Designing a minibinder against a tRNA methyltransferase, one mutation at a time

The target here is a eukaryotic tRNA (guanine(46)-N(7))-methyltransferase, or a domain of it, an enzyme that methylates a guanine in tRNA. The binder is an 85-residue minibinder that meets it mostly through two helices. The structures are computed models, and every verdict on binding comes from a predicted interface score, not from an experiment.

Target sequence: MFFCFPDPHFKKSKHKARIITFTLLTEYAFILRPQGILYTITDVEDLHHWMVAHLDYHPLFQRLSEEELHLDPCISIMTSETEEAKKVSRNNGQKFIACYKRLDDIY
Starting binder: MSREERMKRAIEMLRELLREAEDDEDKALVFRALYLLLRIVARGGREEFFDDFEELLRDVPPEFSGEAREFSRSLDRFREARRAQ

Here is the predicted structure of the unmutated complex.
Amino acid sequence: MFFCFPDPHFKKSKHKARIITFTLLTEYAFILRPQGILYTITDVEDLHHWMVAHLDYHPLFQRLSEEELHLDPCISIMTSETEEAKKVSRNNGQKFIACYKRLDDIY
Amino acid sequence: MSREERMKRAIEMLRELLREAEDDEDKALVFRALYLLLRIVARGGREEFFDDFEELLRDVPPEFSGEAREFSRSLDRFREARRAQ
Repeated sequence: MFFCFPDPHFKKSKHKARIITFTLLTEYAFILRPQGILYTITDVEDLHHWMVAHLDYHPLFQRLSEEELHLDPCISIMTSETEEAKKVSRNNGQKFIACYKRLDDIY
Repeated sequence: MSREERMKRAIEMLRELLREAEDDEDKALVFRALYLLLRIVARGGREEFFDDFEELLRDVPPEFSGEAREFSRSLDRFREARRAQ
């Protein structure tokens, strides 16, 4: 499941229109298989912190370790090969990634 | 903090958001999130949360009455499957 450069919705009144909220993460966790990966990338630091805060809080997601990121071939594709990622690089923008695994159900 | 404690905290937060919701749209979003968490917890077999979810079903937003009936049937099926094991 990939969230590449989503609309940041900078105005506070528009924050509930962001694609990452606690209620939406619960819906994503419902459809995502256990051990499935949720990938995020943005060039907007405020949106990155918003996504990290929500995903860190959610009981069904756990942030990928540096080792897990290194082993995942999707990271290089997401950061370097999409048209949006290339545009950010051409403009000397920073790319922020946050990737989370869907944990197994509690047994 | 254990996974069970994190789940219970999330359920408590959603219950508070539901009590605080003032419009039908926000109530619907919070209710649906609790409904989906219930289904995940039921698949994991954590019956300790079922009473909290049954209490939720007593005050269902009108637009979700059909989903509430389906959810109640799903909960009954999960309880029956657990007792048969």

The site poses a mixed chemical problem. One target helix offers a greasy, aromatic strip (F22, T26, A29, F30) with charged K16 and E27 nearby. Next to it lies a loop with Y57, P59 and L60, whose backbone offers hydrogen-bonding groups. A tail follows, where greasy L103, I106 and Y107 sit around acidic D104 and D105. A binder has to cover the grease without burying charge badly, and find partners for the polar groups. On the starting binder, helix 1 faces the loop, the tail and F22, while helix 2 lies along the target's helix.

1. The first mutation was D26E, at the start of the binder's helix 2. D26 came close to the target's K16 but made little contact. In the D26E variant, the predicted bond with the target was stronger than in the starting design, so E26 was carried forward. In the model, E26 packed against K16 and formed a salt bridge with it. The likely reason is reach: glutamate carries the same negative charge as aspartate on a longer side chain.

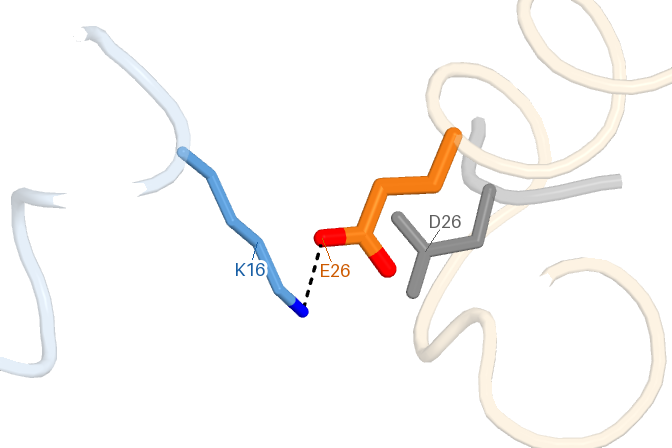
Close-up of D26E beside the target's K16, with the old side chain in gray, the new one in orange and the target residue in blue. Throughout, dashed lines are the polar contacts of just the one model drawn; the discussion ignores those that don't recur across predictions.

2. Next came R3G, R9E and L17Q together, all on helix 1. R3 packed on L103 and hydrogen-bonded to the backbone of D104. R9 lay against Y57, with hydrogen bonds from both its backbone and its side chain. L17 packed on F22. Predicted outcome of R3G, R9E and L17Q: they strongly destabilized the complex with the target, and the best design so far stayed as it was. G3 made no steady contact, E9 lost its side-chain hydrogen bond, and Q17 only grazed F22 and T23. Three contacts were weakened at once, so the loss can't be pinned on any one of them.

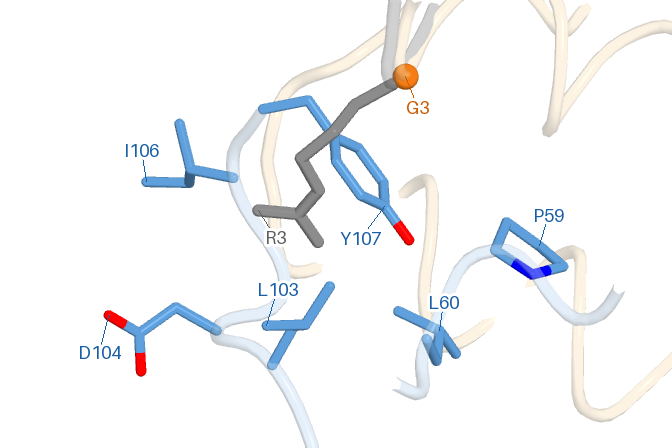
Close-up of R3G near the target's P59, L60, L103, D104, I106 and Y107.

3. The A10W variant put the largest side chain in place of one of the smallest. A10, in the middle of helix 1, sat snugly against F22 and P59. With A10W in place, predicted binding fell sharply, and A10 was kept. Yet W10 gained contacts in the model, touching Y57 and H58 as well and hydrogen-bonding to T26, while the neighboring L14 lost its packing on F22. Tryptophan was probably too bulky for this spot, so the added contacts came at a cost.

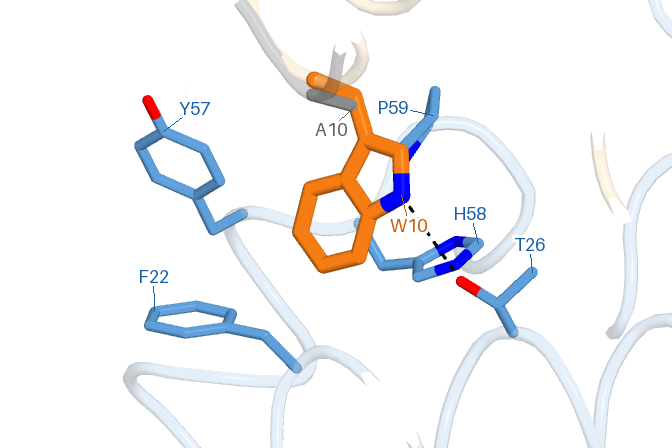
Close-up of A10W among the target's F22, T26, Y57, H58 and P59.

4. The next variant combined R6K, A10W and M13S on helix 1. R6 packed on P59 and hydrogen-bonded to the backbones of D56, H58 and F61. A10 touched F22 and P59, and M13 covered F22 and Y57. So here's the deal with the R6K, A10W and M13S variant: it was predicted to bind the target worse, and it was set aside. K6 kept only the D56 hydrogen bond and the P59 packing, W10 again spread over its neighbors, and S13 had little hold on Y57. The small, polar serine gave up greasy cover, but this variant alone can't divide the blame.

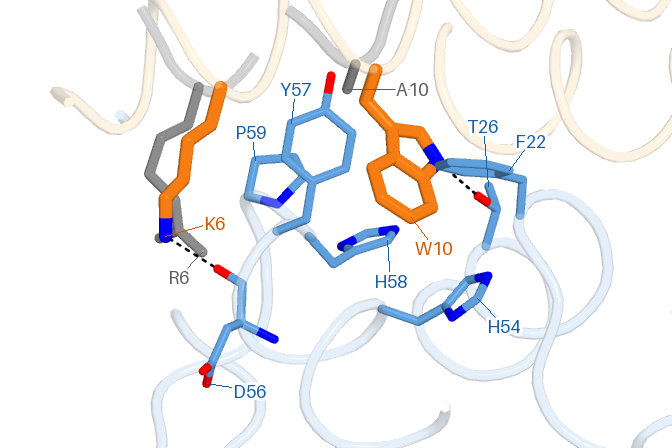
Close-up of A10W and R6K near the target's F22, T26, H54, D56, Y57, H58 and P59.

5. R6K was then tried alone, replacing the same arginine with its contacts to P59 and the backbones of D56, H58 and F61. In the R6K variant, the predicted bond with the target was about as strong as in the best design so far, which remained in place. K6 held on to P59 and the backbone of D56 but lost the other two hydrogen bonds. Lysine is also long and positively charged, which may be why the swap was tolerated.

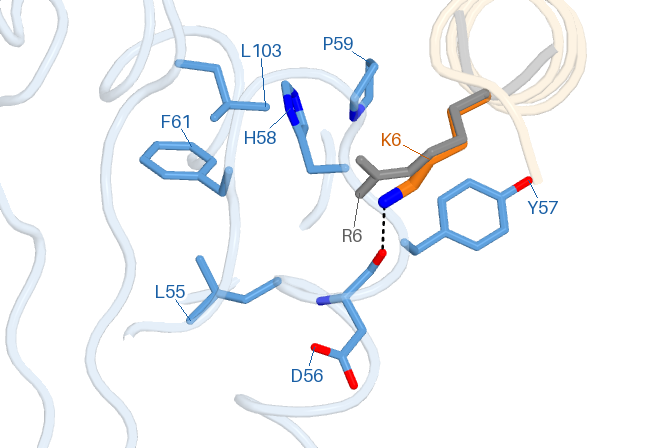
Close-up of R6K near the target's L55, D56, Y57, H58, P59, F61 and L103.

6. Three mutations followed together: R3Q, M7F and L36S. R3 packed on L103 and hydrogen-bonded to the backbone of D104, M7 packed on P59, and L36, on helix 2, lay against E27 and F30. Predicted outcome of R3Q, M7F and L36S: they stabilized the complex with the target, and all three were carried forward. Q3 kept the D104 hydrogen bond, F7 reached L60, D105 and I106, and S36 still touched E27 and F30. R6 and R9 also shifted their contacts on the loop. F7's greasy ring suits L60 and I106, but the gain belongs to the set, not to any one member.

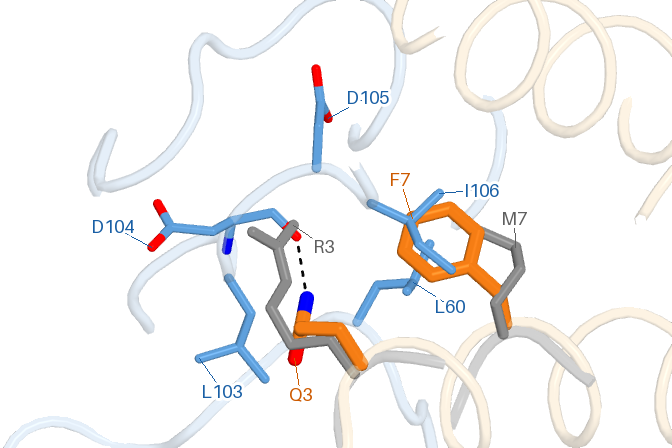
Close-up of R3Q and M7F near the target's L60, L103, D104, D105 and I106, with the old binder laid onto the new pose.

7. R39Y changed a helix 2 residue that packed on F30. With R39Y in place, predicted binding fell, and R39 stayed. Y39 packed on F30 just as the arginine had, so the listed contacts don't explain the drop. An aromatic pair might have looked appealing here, but the prediction didn't reward it.

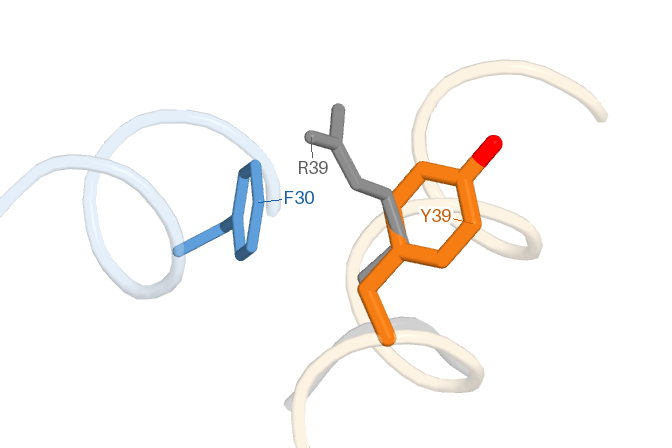
Close-up of R39Y against the target's F30.

8. The next variant carried V30T, R32H and G44V, all on helix 2. V30 lay near T23 with little contact, R32 formed a salt bridge with E27, and G44 was close to I106 and Y107 without much grip. So here's the deal with the V30T, R32H and G44V variant: it was predicted to bind the target about the same, and nothing was carried forward. H32 lost the salt bridge, while V44 packed on D105, I106 and Y107. T30 changed little. The new greasy contact may have offset the lost charge pair, though the mutations weren't separated.

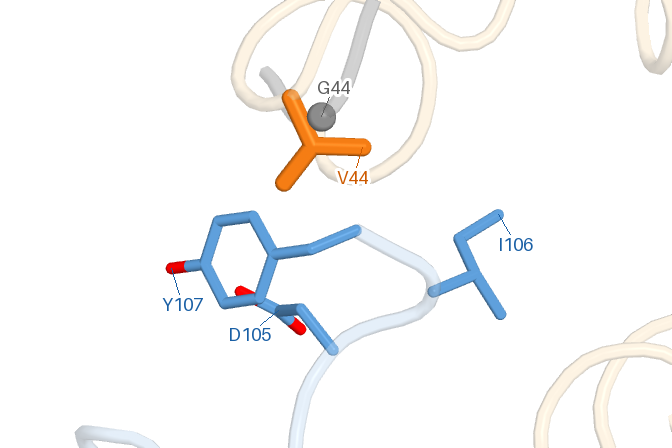
Close-up of G44V near the target's D105, I106 and Y107.

9. F7I tested the phenylalanine that packed on L60, D105 and I106. In the F7I variant, the predicted bond with the target was about as strong as in the best design so far, and F7 was retained. I7 kept only the packing on I106. Both side chains are greasy, which may be what matters most beside that isoleucine.

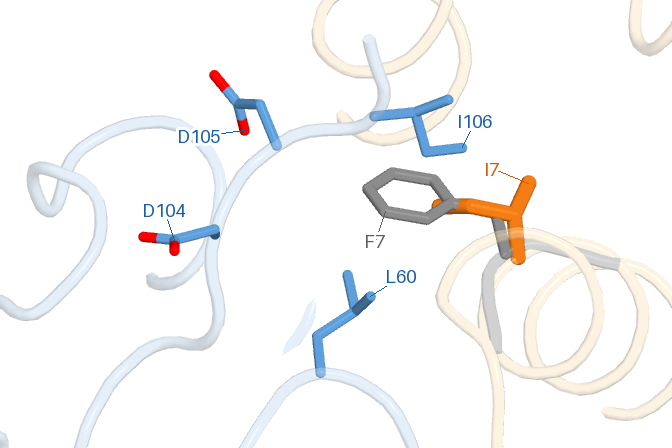
Close-up of F7I near the target's L60, D104, D105 and I106.

10. F7W went the other way in size at the same position, where F7 touched L60, D105 and I106. Predicted outcome of F7W: it strongly destabilized the complex with the target, and F7 stayed. W7 still packed on I106 but lost L60 and D105, and the contacts around it rearranged, with Q3 moving its hydrogen bond from the backbone of D104 to that of D105. Since the smaller isoleucine was tolerated with a similar contact, tryptophan's bulk is the likelier problem.

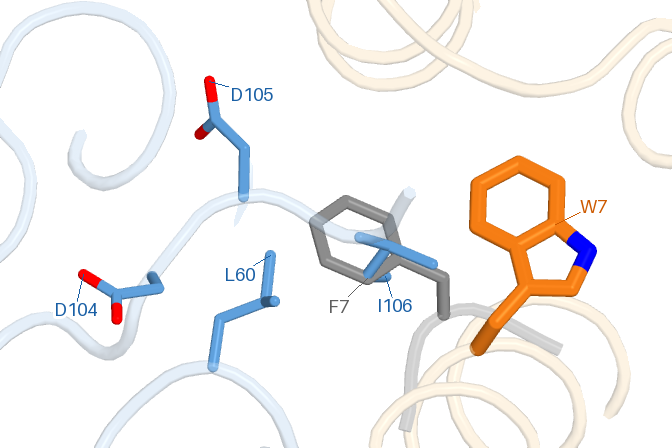
Close-up of F7W near the target's L60, D104, D105 and I106.

11. R6Q returned to position 6, where the arginine now hydrogen-bonded to the backbone of P59 and packed on P59 and L103. With R6Q in place, predicted binding fell sharply, and R6 remained. Q6 kept only the packing on P59. Glutamine is shorter than arginine and uncharged, whereas lysine, long and positive, had been tolerated here in an earlier background.

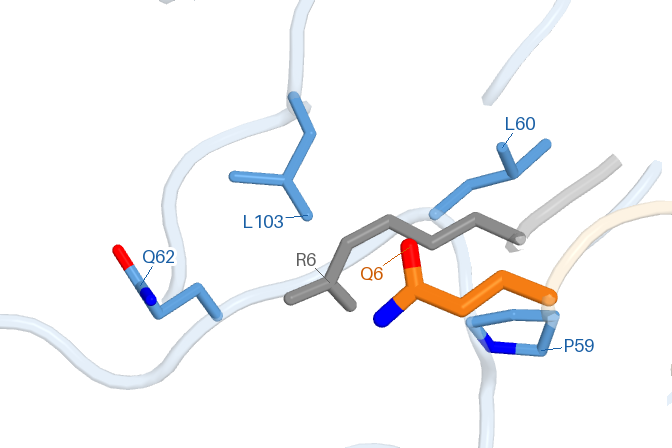
Close-up of R6Q near the target's P59, L60, Q62 and L103.

12. E4M, F7V and A10S came together on helix 1. E4 lay near I106 with little contact, F7 packed on L60, D105 and I106, and A10 sat lightly by F22 and P59. So here's the deal with the E4M, F7V and A10S variant: it was predicted to bind the target far worse, and it was dropped. M4 gained no real grip, V7 kept only I106, and S10 stayed loosely placed. I7 had made much the same contact as V7 without a predicted loss, so the contacts don't say where this one came from.

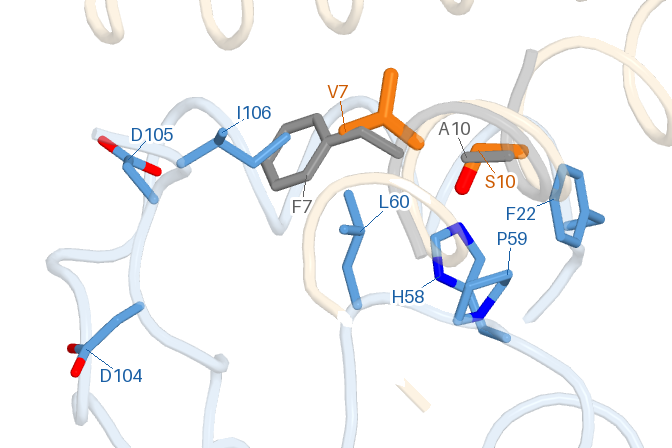
Close-up of F7V and A10S near the target's F22, H58, P59, L60, D104, D105 and I106.

13. M13E, S36P and R46N spread across the interface. M13 packed on F22, Y57 and P59, and S36 touched E27 and F30. R46, in the loop after helix 2, packed on I106 and Y107 and hydrogen-bonded to the backbone of Y107. In the M13E, S36P and R46N variant, the predicted bond with the target was far weaker than in the best design so far, which was left unchanged. The model gave no trustworthy placement, so new contacts can't be read. Glutamate puts a charge among greasy residues and proline tends to disrupt helices; either could have contributed.

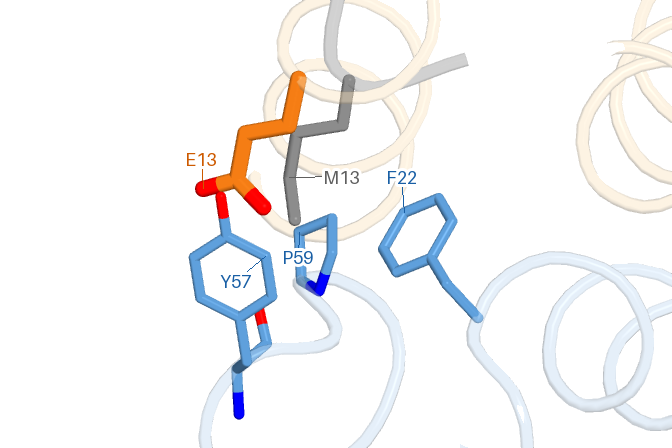
Close-up of M13E near the target's F22, Y57 and P59, with the variant laid onto the earlier design's pose.

14. E4Y replaced a glutamate that only skimmed I106. Predicted outcome of E4Y: it left the complex with the target essentially unchanged, and E4 was kept. Y4 also just skimmed I106. With so little contact before or after, there was probably little to win or lose.

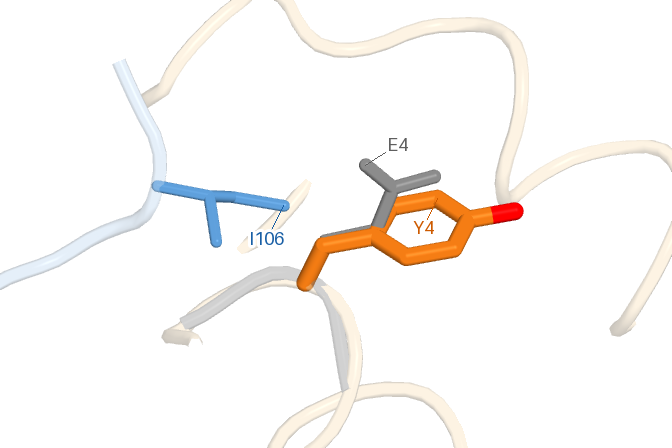
Close-up of E4Y near the target's I106.

15. F7Y, M13L and S36L were tried together. F7 packed on L60, D105 and I106, M13 on F22, Y57 and P59, and S36 on E27 and F30. With F7Y, M13L and S36L in place, predicted binding fell sharply, and none was carried forward. Y7 touched P59, L60 and I106, L13 kept F22 and Y57, and L36 held the same two residues as the serine. Meanwhile, Q3 and R6 moved their hydrogen bonds to other parts of the target's backbone. Most packing survived, so the contacts don't clearly account for so large a drop.

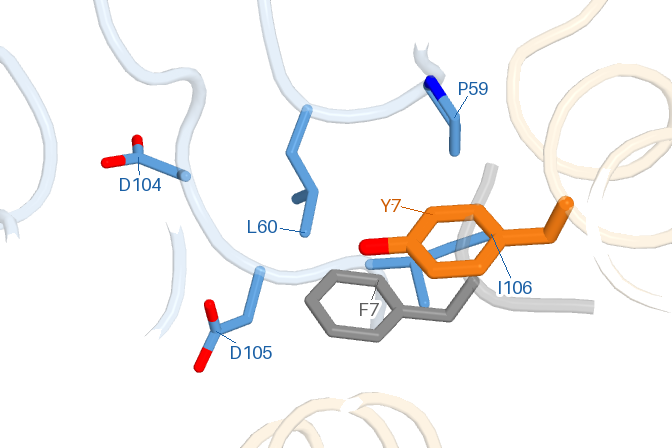
Close-up of F7Y near the target's P59, L60, D104, D105 and I106.

16. R46K changed the loop arginine that packed on I106 and Y107 and hydrogen-bonded to the backbone of Y107. So here's the deal with the R46K variant: it was predicted to bind the target about the same, and R46 stayed. K46 kept both packing contacts but lost the hydrogen bond. Retaining a long, positively charged side chain may have been enough.

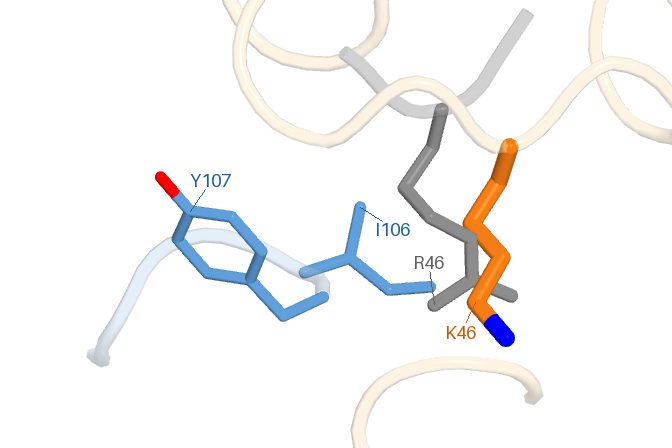
Close-up of R46K near the target's I106 and Y107.

17. F49L altered a helix 3 residue that packed on I106. In the F49L variant, the predicted bond with the target was stronger than in the best design so far, so L49 was carried forward. L49 packed on I106 too, so the contact list doesn't explain the gain. Leucine is at least equally at home against a greasy partner, and its smaller size may have helped.

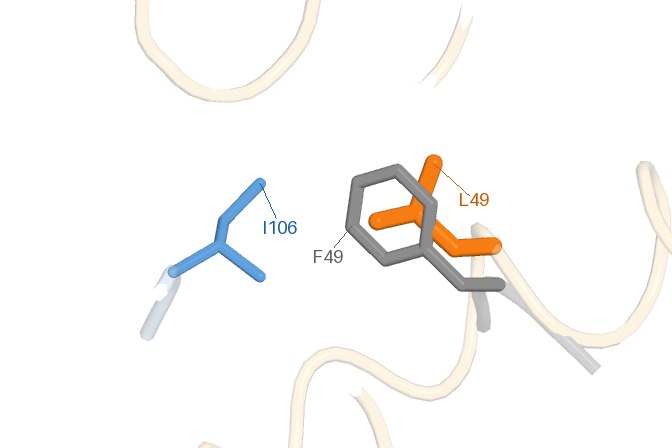
Close-up of F49L against the target's I106.

18. A10W was repeated on the updated design, where A10 sat lightly beside F22 and P59. Predicted outcome of A10W: it strongly destabilized the complex with the target, and alanine stayed. This time the model couldn't place the variant reliably, so its contacts can't be interpreted. The result still fits the earlier inference that tryptophan is too large here.

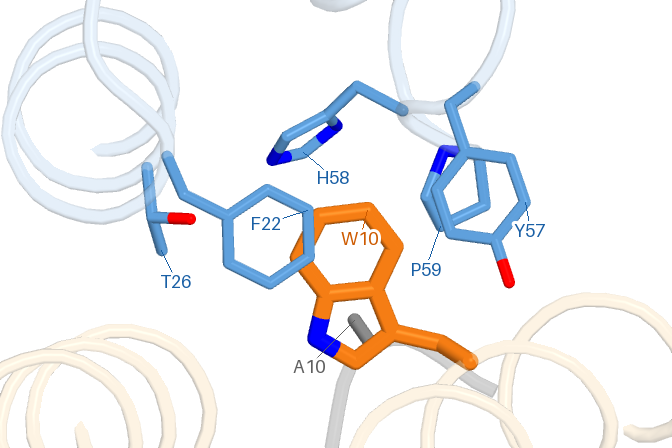
Close-up of A10W near the target's F22, T26, Y57, H58 and P59.

19. L14A, S36L and R39Y came as a set. L14 packed on F22, S36 on E27 and F30, and R39 on F30. With L14A, S36L and R39Y in place, predicted binding fell sharply, and the best design so far stood. A14 had only a faint hold on F22, L36 added T26 to its contacts, and Y39 still packed on F30. Trimming L14 removed greasy cover, a plausible part of the loss, but the set doesn't isolate it.

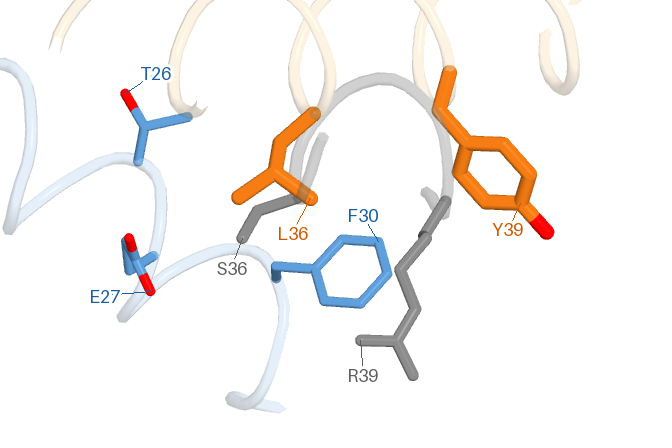
Close-up of S36L and R39Y near the target's T26, E27 and F30.

The overall best was therefore the design from the F49L variant, which carries R3Q, M7F, D26E, L36S and F49L and is predicted to bind far better than the start.

Final binder: MSQEERFKRAIEMLRELLREAEDDEEKALVFRALYSLLRIVARGGREELFDDFEELLRDVPPEFSGEAREFSRSLDRFREARRAQ

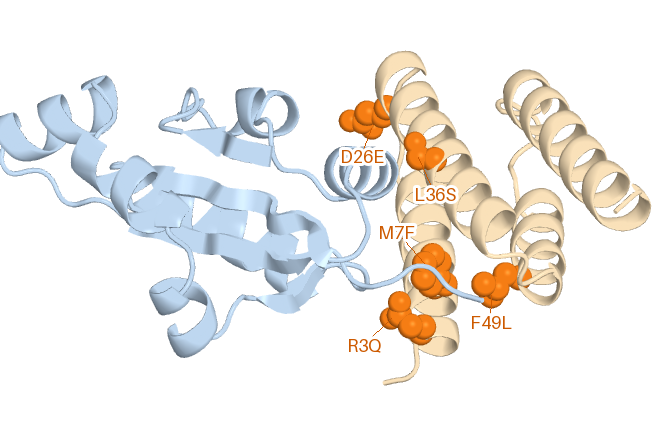
The whole final complex, with the target in pale blue, the binder in pale orange and the side chains that differ from the start as orange spheres.

What does this target want from a binder? On helix 1, the predictions favor a greasy side chain of moderate size at position 7, against I106: phenylalanine and isoleucine scored alike, while tryptophan did far worse. Position 10 should stay small, since tryptophan lost ground both times it was tried alone. Position 6 favors a long, positive side chain that can reach the loop; arginine or lysine served, glutamine did not. Greasy residues at 13, 14 and 17 cover F22, and every variant that replaced one with something polar or much smaller was predicted to be weaker, though always alongside other mutations.

On helix 2, glutamate at 26 suits K16, and its extra reach over aspartate is the clearest charge lesson here. Arginine at 39 is favored over tyrosine. Serine at 36 arrived with a gain, and leucine there appeared only in losing sets, so serine is a sensible but unproven choice. R32 pairs well with E27 on paper, yet losing that pair was tolerated in a mixed variant. Near the tail, a long, positive residue at 46 and leucine at 49 are favored, while position 4 seems forgiving. The main things to avoid are oversized side chains where helix 1 sits close, and trading away greasy cover over F22. A new contact in a model isn't, by itself, a sign of better predicted binding.